Designing an antibody Fv against a DUF1905 domain-containing protein

The target is a DUF1905 domain-containing protein from Propionibacteriales.

Target sequence: MEDFSFTAELWQWEAQTTSSWFFVSLPADLADDLRMEAGPPRGFGSIRVEVVIGSSVWKTSVFPSDGTFVLPVKKPVRVKEGIDPGDTVEVSVRPIDD

Starting Fv, with VH and VL each numbered sequentially: VH: QVQLVQSGAEVKKPGASVKVSCKASGYSDDVDLMGWFRQAPGQGLEWIGDIDPEEGETNYNEIFKGKATMTADTSTNTAYMELSSLRSEDTAVYYCSRINIFIAADYWGQGTLVTVSS VL: DIQMTQRPDSLSASVGDRVTMSCKSSQSLYDSRFFGTSLTWYQQKPGQPPKLLIYWASKRFSGVPDRFSGSGSGTDFTFTISSLQPEDIATYYCQNSQNGYITFGQGTKVEIK

Folding the sequences together gives this model.
């Protein structure tokens, strides 16, 4: 069981004319630990994870960005958990091999 | 493995509508969109738009606003693209493709030929 | 809207030749948020859907042979086939996806002499 827990700010990728995308960034130290725990890298270097935010639990991937990983947080989760850009969010991720 | 299977070829009269389906199999990530593209005979590729199947959010090429309507049904893992007021210049092969926002359009359907003739 | 211009429109080469083609964008394609260049190369053979070859200007997609490569930054990009094979007869398209809008170049058709 390799759960990695952290807090991070929810941020919005400011796209001019496209769908809005919202992410949390993993702390750099945690990103290194996650790489060591995960298996061989996939396509773009992403890692499959199970994520917990509040009462929301789901499977997705984290993607490499700026020396760490970014985790997408979709609208159903944001609405359910009442979180908006600028909020500090408690996050738990666990690498999975599915 | 990701697989996209489109509905079969269609022949339509000018003024009619057509709805093309794209059934996806395999897992997806939160950053996957379903994109729609067309290619007229002997011509290049043209992006129509994309849809986030989970959120229903759409993004259209301005040329296709009012012409194309994209929808998705998550219970069947099927995306749809409807074209209205068909004209002969809408004759093309229409493709769906999975777009991973960190990679590109990495998996494509087999294409659906739509022929518009009087 | 970012315009993509490919050169040449077509070319003929012999098996084993090094083939290059260019793609020029009307604006820089660098995305500072993700430290990458949103430029993609596809191969399309007659009667088939496009096939992803190169993304982020230079990264080969899974299963793509080493003879295919991409390079460039800013507005000027190059796609290279180091040793042309008979199965490489196709049209090659560059594509940008800056800000989520997708535009394609007009394509470069590659034929064997």
């Amino acid at each position: 069981m390799e759960d990695f827990s952290f807090t991070a700010e929810l941020w919005q990728w400011e796209a001019q004319t496209t769908s809005s995308w919202f992410f949390v960034s993993l702390p750099a130290d945690l990103a290194d630990d996650l790489r060591m725990e995960a298996g061989p890298p996939r396509g773009f270097g992403s890692i499959r994870v199970e994520v917990v935010i509040g009462s929301s639990v789901w499977k997705t991937s984290v993607f490499p960005s700026d020396g760490t990983f970014v985790l997408p947080v979709k609208k159903p989760v944001r609405v359910k958990e009442g979180i908006d850009p600028g909020d500090t969010v408690e996050v738990s991720v666990r690498p999975i091999d599915d | 493995q990701v697989q996209l299977v489109q509905s079969g070829a269609e022949v339509k009269k000018p003024g009619a509508s057509v709805k093309v389906s794209c059934k996806a199999s395999g897992y997806s990530d939160d950053v996957d969109l379903m994109g729609w593209f067309r290619q007229a005979p002997g011509q290049g590729l043209e992006w129509i738009g994309d849809i986030d199947p989970e959120e229903g959010e759409t993004n259209y090429n301005e040329i296709f606003k009012g012409k194309a309507t994209m929808t998705a049904d998550t219970s069947t893992n099927t995306a749809y693209m409807e074209l209205s007021s068909l004209r002969s210049e809408d004759t093309a092969v229409y493709y769906c493709s999975r777009i991973n926002i960190f990679i590109a359009a990495d998996y494509w359907g087999q294409g659906t030929l739509v022929t518009v003739s009087s | 809207d970012i315009q993509m211009t490919q050169r040449p429109d077509s070319l003929s080469a012999s098996v084993g030749d090094r083939v290059t083609m260019s793609c020029k964008s009307s604006q820089s394609l660098y995305d500072s948020r993700f430290f990458g260049t949103s430029l993609t190369w596809y191969q399309q053979k007659p009667g088939q859907p496009p096939k992803l070859l190169i993304y982020w200007a230079s990264k080969r997609f899974s299963g793509v042979p080493d003879r295919f490569s991409g390079s460039g930054s800013g507005t000027d990009f190059t796609f290279t086939i180091s040793s042309l094979q008979p199965e490489d007869i196709a049209t090659y398209y560059c594509q940008n996806s800056q800000n989520g809008y997708i535009t394609f170049g007009q394509g470069t058709k590659v034929e064997i002499k």

Every structure here is a computed model, and every binding outcome is a prediction drawn from those models, not a measurement.

Variant 1. VH I101W, in CDR-H3, left predicted affinity about level with the starting design. The isoleucine had rested against target W21, whereas tryptophan lay against F23 and F63. Next door, VH F102 gave up target F44 and picked up W13 and W21, while VH D30 lost its hydrogen bond to W58. The larger ring seemed to trade contacts without a net benefit, and it was not kept.

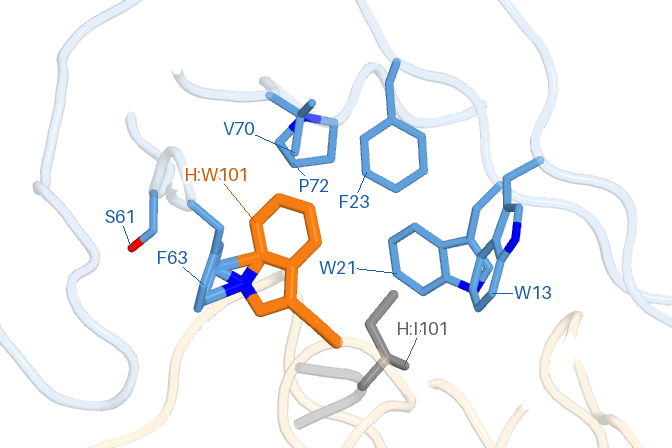
VH I101W near target W21, F23 and F63, with the old side chain gray, the new one orange and target residues blue. Only one of the repeated predictions is pictured each time, with dashes for its possible hydrogen bonds; the text counts only contacts that most of the models share.

Variant 2. VH D30I with VL G100N underperformed the starting design in silico. The CDR-H1 aspartate had hydrogen-bonded to target W58 and T60. Isoleucine stayed against P72 and K74, but a hydrocarbon side chain cannot make such bonds. VH E54 also lost its salt bridge to target K74, while the new CDR-L3 asparagine touched Q16. Losing the aspartate was a plausible cause, though the changes were not tested separately. Both were dropped.

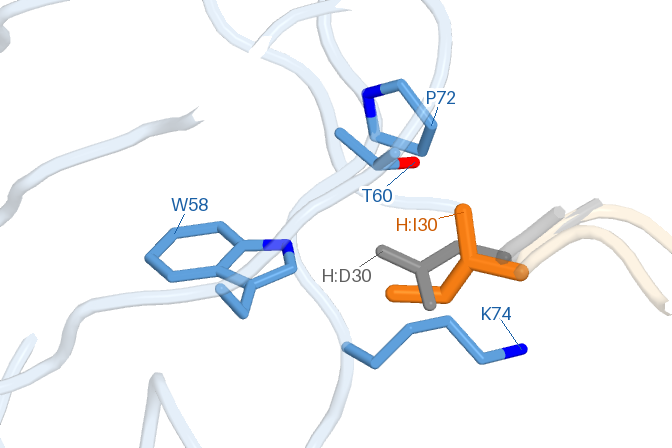
VH D30I among target W58, T60, P72 and K74.

Variant 3. With VH D52F, in CDR-H2, predicted affinity was essentially unchanged. The salt bridge from this position to target K74 disappeared, as did the one from VH E54. In exchange, phenylalanine settled against target W21, and VH E57 hydrogen-bonded to S20. Aromatic packing may have offset the lost charge pairing. The starting design remained the running best.

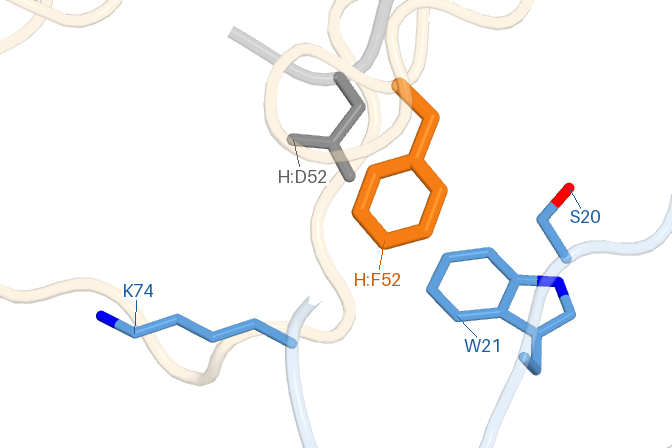
VH D52F with target S20, W21 and K74.

Variant 4. VH A104G outperformed the starting design in silico and became the running best. Neither alanine nor glycine at this CDR-H3 position had a lasting contact with the target, so the contacts did not explain the gain. Glycine permits backbone angles that alanine disfavors and might have helped the loop settle, but that is conjecture.

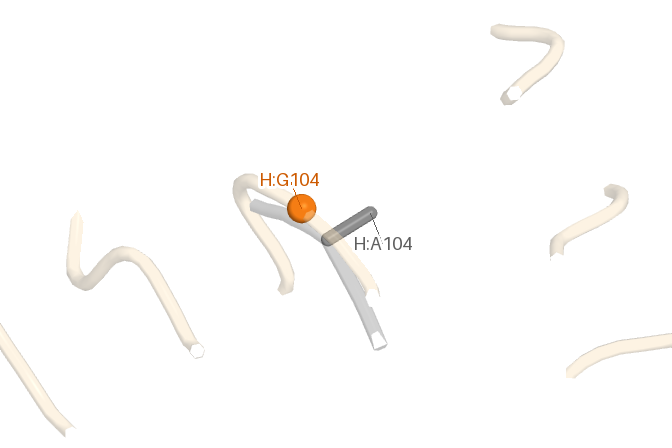
VH A104G, with no target residue near enough to draw.

Variant 5. VH N100Q, also in CDR-H3, performed on a par with the running best in silico. Asparagine had only grazed target F63, and the longer glutamine did the same. Elsewhere, VL R33 reached target W13 and VH D30 slipped off P72. Extending a polar amide apparently offered little beside an aromatic ring, and the change was set aside.

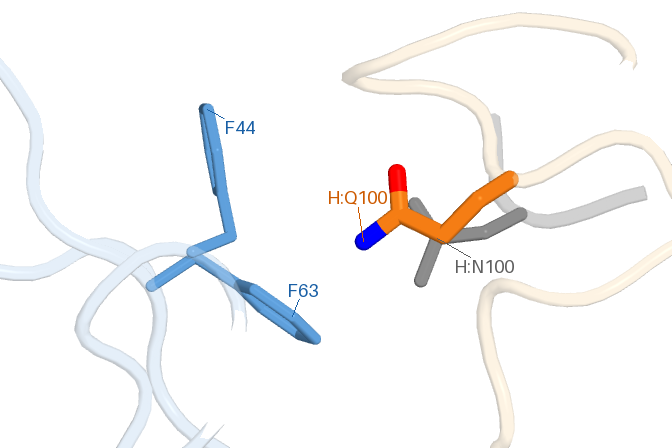
VH N100Q near target F44 and F63.

Variant 6. VH E55M made no appreciable difference to predicted affinity and was not retained. The CDR-H2 glutamate had lain along target K74, K75 and P76, hydrogen-bonding to the backbone of K75 in a helix. Methionine kept only the P76 contact. The salt bridge from VH E54 to target K74 and the hydrogen bond from VH N59 to T18 also went, while VL N99 met A15. These polar contacts therefore looked dispensable in the model.

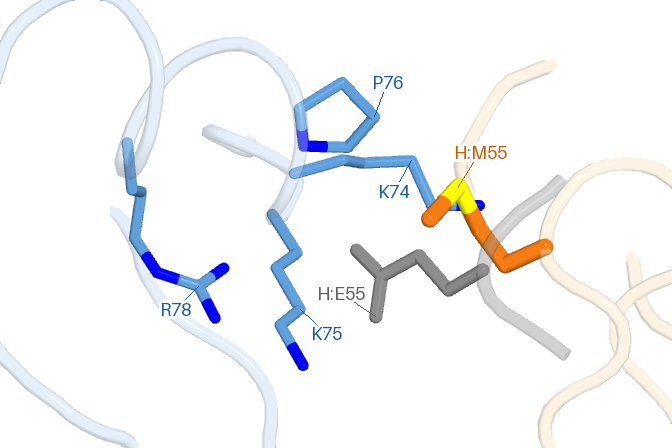
VH E55M beside target K74, K75, P76 and R78.

Variant 7. Combining VH I103V with VL Q98L gave much the same predicted affinity as the running best. Valine in CDR-H3 still leaned on target F44, so a smaller branched side chain seemed sufficient there. The CDR-L3 position stayed clear of the target as either glutamine or leucine. New contacts from VH F102 to target V70 and from VL N99 to A15 brought no evident advantage, and neither change was kept.

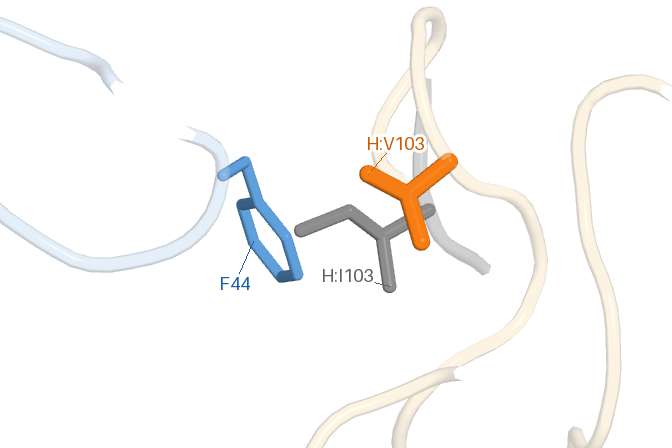
VH I103V next to target F44.

Variant 8. Predicted affinity was lower for VH D30Y with VL R33E, and both were discarded. Tyrosine lay against target W58 and K74 without reproducing the aspartate's hydrogen bonds to W58 and T60. In CDR-L1, arginine had contacted target W11 and bonded through its backbone to S65, whereas glutamate merely brushed S65. The VH E54 salt bridge broke again, although variants 3 and 6 had tolerated that loss. Read alongside variant 2, this pointed toward a need for VH D30, without excluding a cost from the VL change.

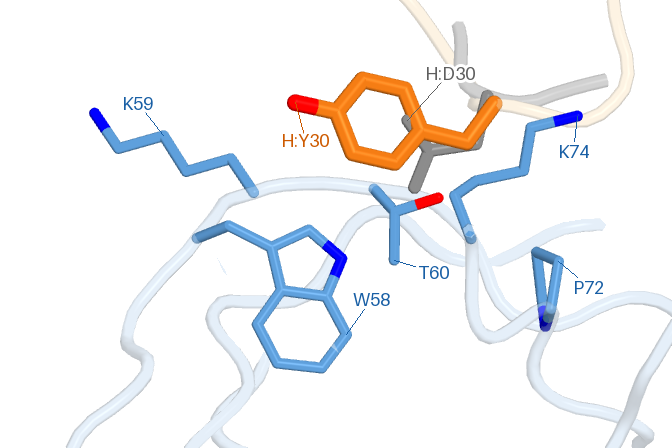
VH D30Y among target W58, K59, T60, P72 and K74.

Variant 9. VL F34I, in CDR-L1, roughly matched the running best in silico. Phenylalanine had nestled against target W13, F23 and S65, while isoleucine hardly reached S65. The neighboring VL R33 gained contact with target W13, which may have compensated. Even a well-packed ring can thus be replaceable in a model. The phenylalanine stayed.

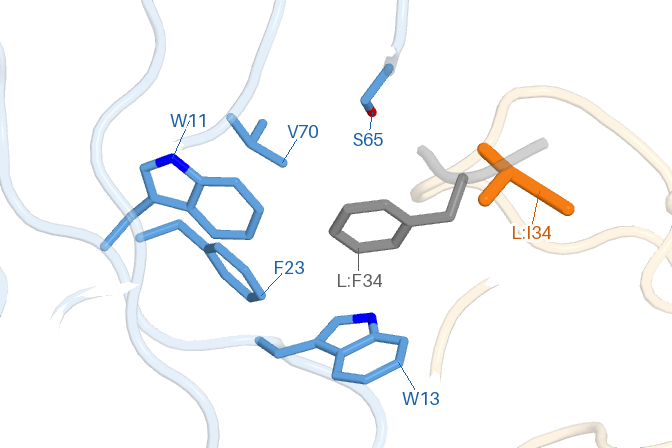
VL F34I with target W11, W13, F23, S65 and V70.

Variant 10. VL S38F gave higher predicted affinity and was carried forward alongside VH A104G. The small CDR-L1 serine had made no stable target contact, but phenylalanine reached W13 in a target loop. Covering a tryptophan with another aromatic ring buries nonpolar surface, which probably accounted for the gain, even though VH D30 lost touch with target P72.

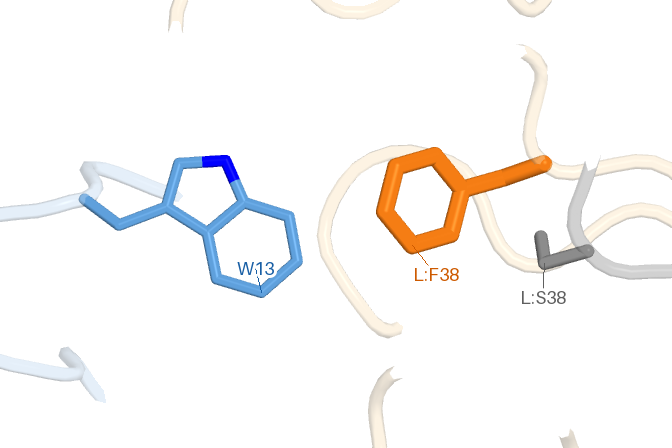
VL S38F beside target W13.

Variant 11. VH D106G together with VL R33D left predicted affinity about where it was. The CDR-H3 position made no persistent target contact before or after. The VL arginine had rested on target W11; aspartate touched W11 and W13 and hydrogen-bonded to the backbone of E14 and A15, as suits a carboxylate facing backbone NH groups. VH V31 also met target W21, and VH I101 met W13. The contacts did not explain the flat result, and the pair was not adopted.

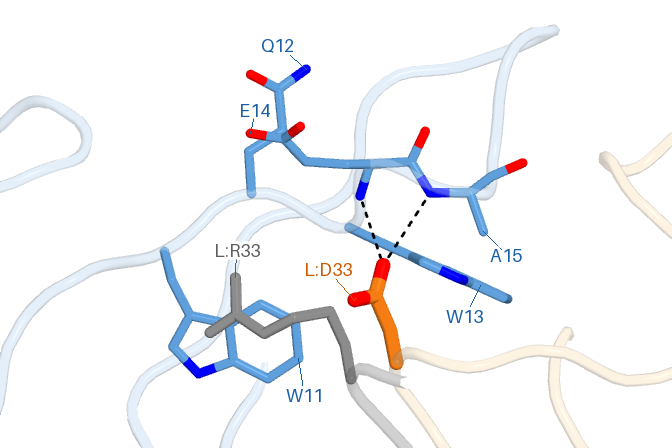
VL R33D along target W11, Q12, W13, E14 and A15.

Variant 12. With VH V31I, predicted affinity was far lower, so valine was retained. Both side chains at this CDR-H1 position sat against target F63 and P72, and nearby residues even gained contacts, VH D30 with target T60 and VH E55 with P76. The contacts alone did not account for the drop. One reading is that valine already filled a tight space against the target's strands, leaving no room for an extra carbon.

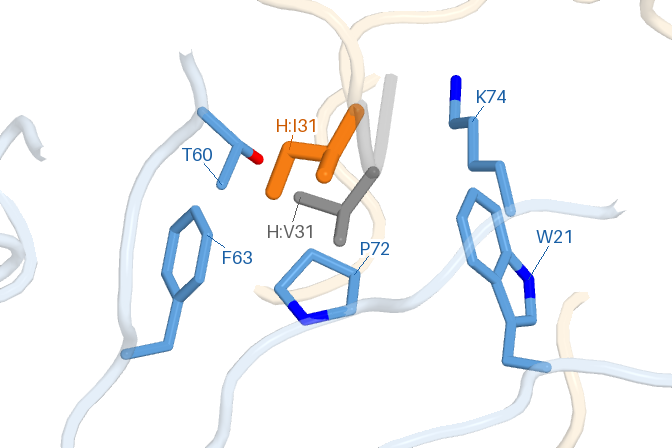
VH V31I among target W21, T60, F63, P72 and K74.

Variant 13. VH S28L with VL R33D outperformed the running best in silico, and both were carried forward. The CDR-H1 position had no regular target contact as serine or leucine. The VL aspartate exchanged arginine's contact with target W11 for W13 and again bonded to the backbone of E14 and A15. VH V31 gained target W21 and VH I101 gained W13, as in variant 11. Because that variant had not improved, the credit could not go to the aspartate alone. Leucine may have helped indirectly, or VH D106G may earlier have masked a benefit.

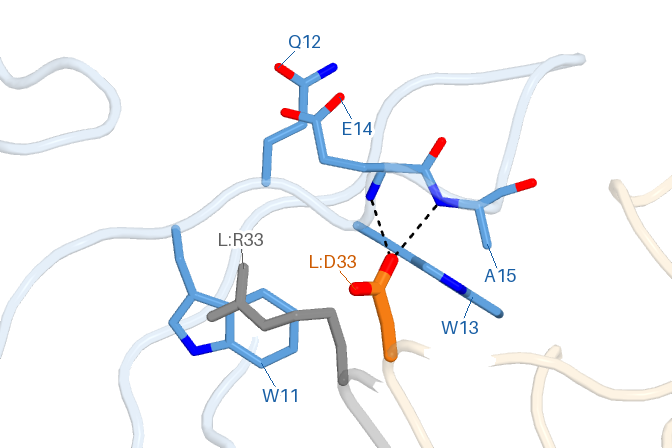
VL R33D with target W11, Q12, W13, E14 and A15.

Variant 14. VL I102Y, in CDR-L3, was about even with the running best in predicted affinity. Neither residue engaged the target consistently, and the only addition was a contact elsewhere, between VH E55 and target P76. An aromatic ring with no target partner apparently had little to contribute, and it was not kept.

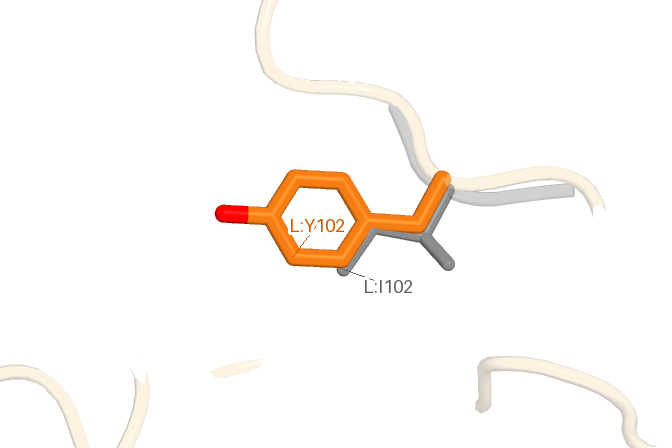
VL I102Y, with no target residue within drawing range.

Variant 15. VH I101V with VH F102I underperformed in silico, leaving the running best unchanged. Valine preserved the contacts with target W13 and W21. Phenylalanine, however, had spanned target F23, F44 and F63, and its replacement reached only F63. VH E55 also lost contact with target K75, while VL S62 gained G43. Removing the ring from this aromatic cluster was the likelier cause, though the two CDR-H3 changes were not separated.

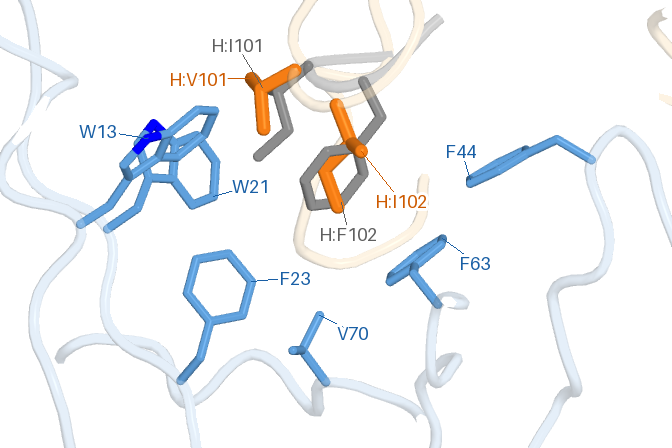
VH F102I and VH I101V among target W13, W21, F23, F44, F63 and V70.

The overall best was variant 13, carrying VH S28L, VH A104G, VL R33D and VL S38F. Its predicted affinity was far higher than that of the starting design, and its interface was modeled with confidence.

Final sequence: VH: QVQLVQSGAEVKKPGASVKVSCKASGYLDDVDLMGWFRQAPGQGLEWIGDIDPEEGETNYNEIFKGKATMTADTSTNTAYMELSSLRSEDTAVYYCSRINIFIGADYWGQGTLVTVSS VL: DIQMTQRPDSLSASVGDRVTMSCKSSQSLYDSDFFGTFLTWYQQKPGQPPKLLIYWASKRFSGVPDRFSGSGSGTDFTFTISSLQPEDIATYYCQNSQNGYITFGQGTKVEIK

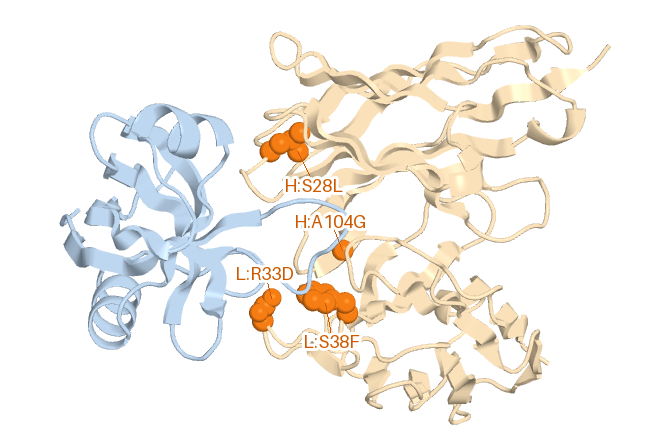
The whole final complex, with the target pale blue, the binder pale orange and side chains that differ from the start as orange spheres.

The predictions favored a binder that covered the target's aromatic residues with closely fitted nonpolar side chains. VH F102 spanned target F23, F44 and F63, with isoleucine or valine at VH 103 against F44. VH I101 contacted target W13 and W21, and a phenylalanine at VL 38 improved predicted affinity on reaching W13. Size appeared most critical at VH 31, where valine fitted against target W21, F63 and P72.

Around this core, the models favored short acidic side chains with defined partners. VH D30 hydrogen-bonded to target W58 and T60, and VH D29, which was never varied, paired with R48. VL D33 bonded to the target backbone at E14 and A15, although it improved the prediction only together with VH S28L. The CDR-H2 acids near target K74 and the ring at VL 34 seemed more negotiable. Away from direct contact, glycine was preferred at VH 104 for reasons that remained unclear.

Above all, the predictions argued against enlarging VH V31 to isoleucine. More tentatively, since the evidence came from paired changes, they disfavored replacing VH D30 with a hydrophobic or aromatic residue, or giving up the ring of VH F102.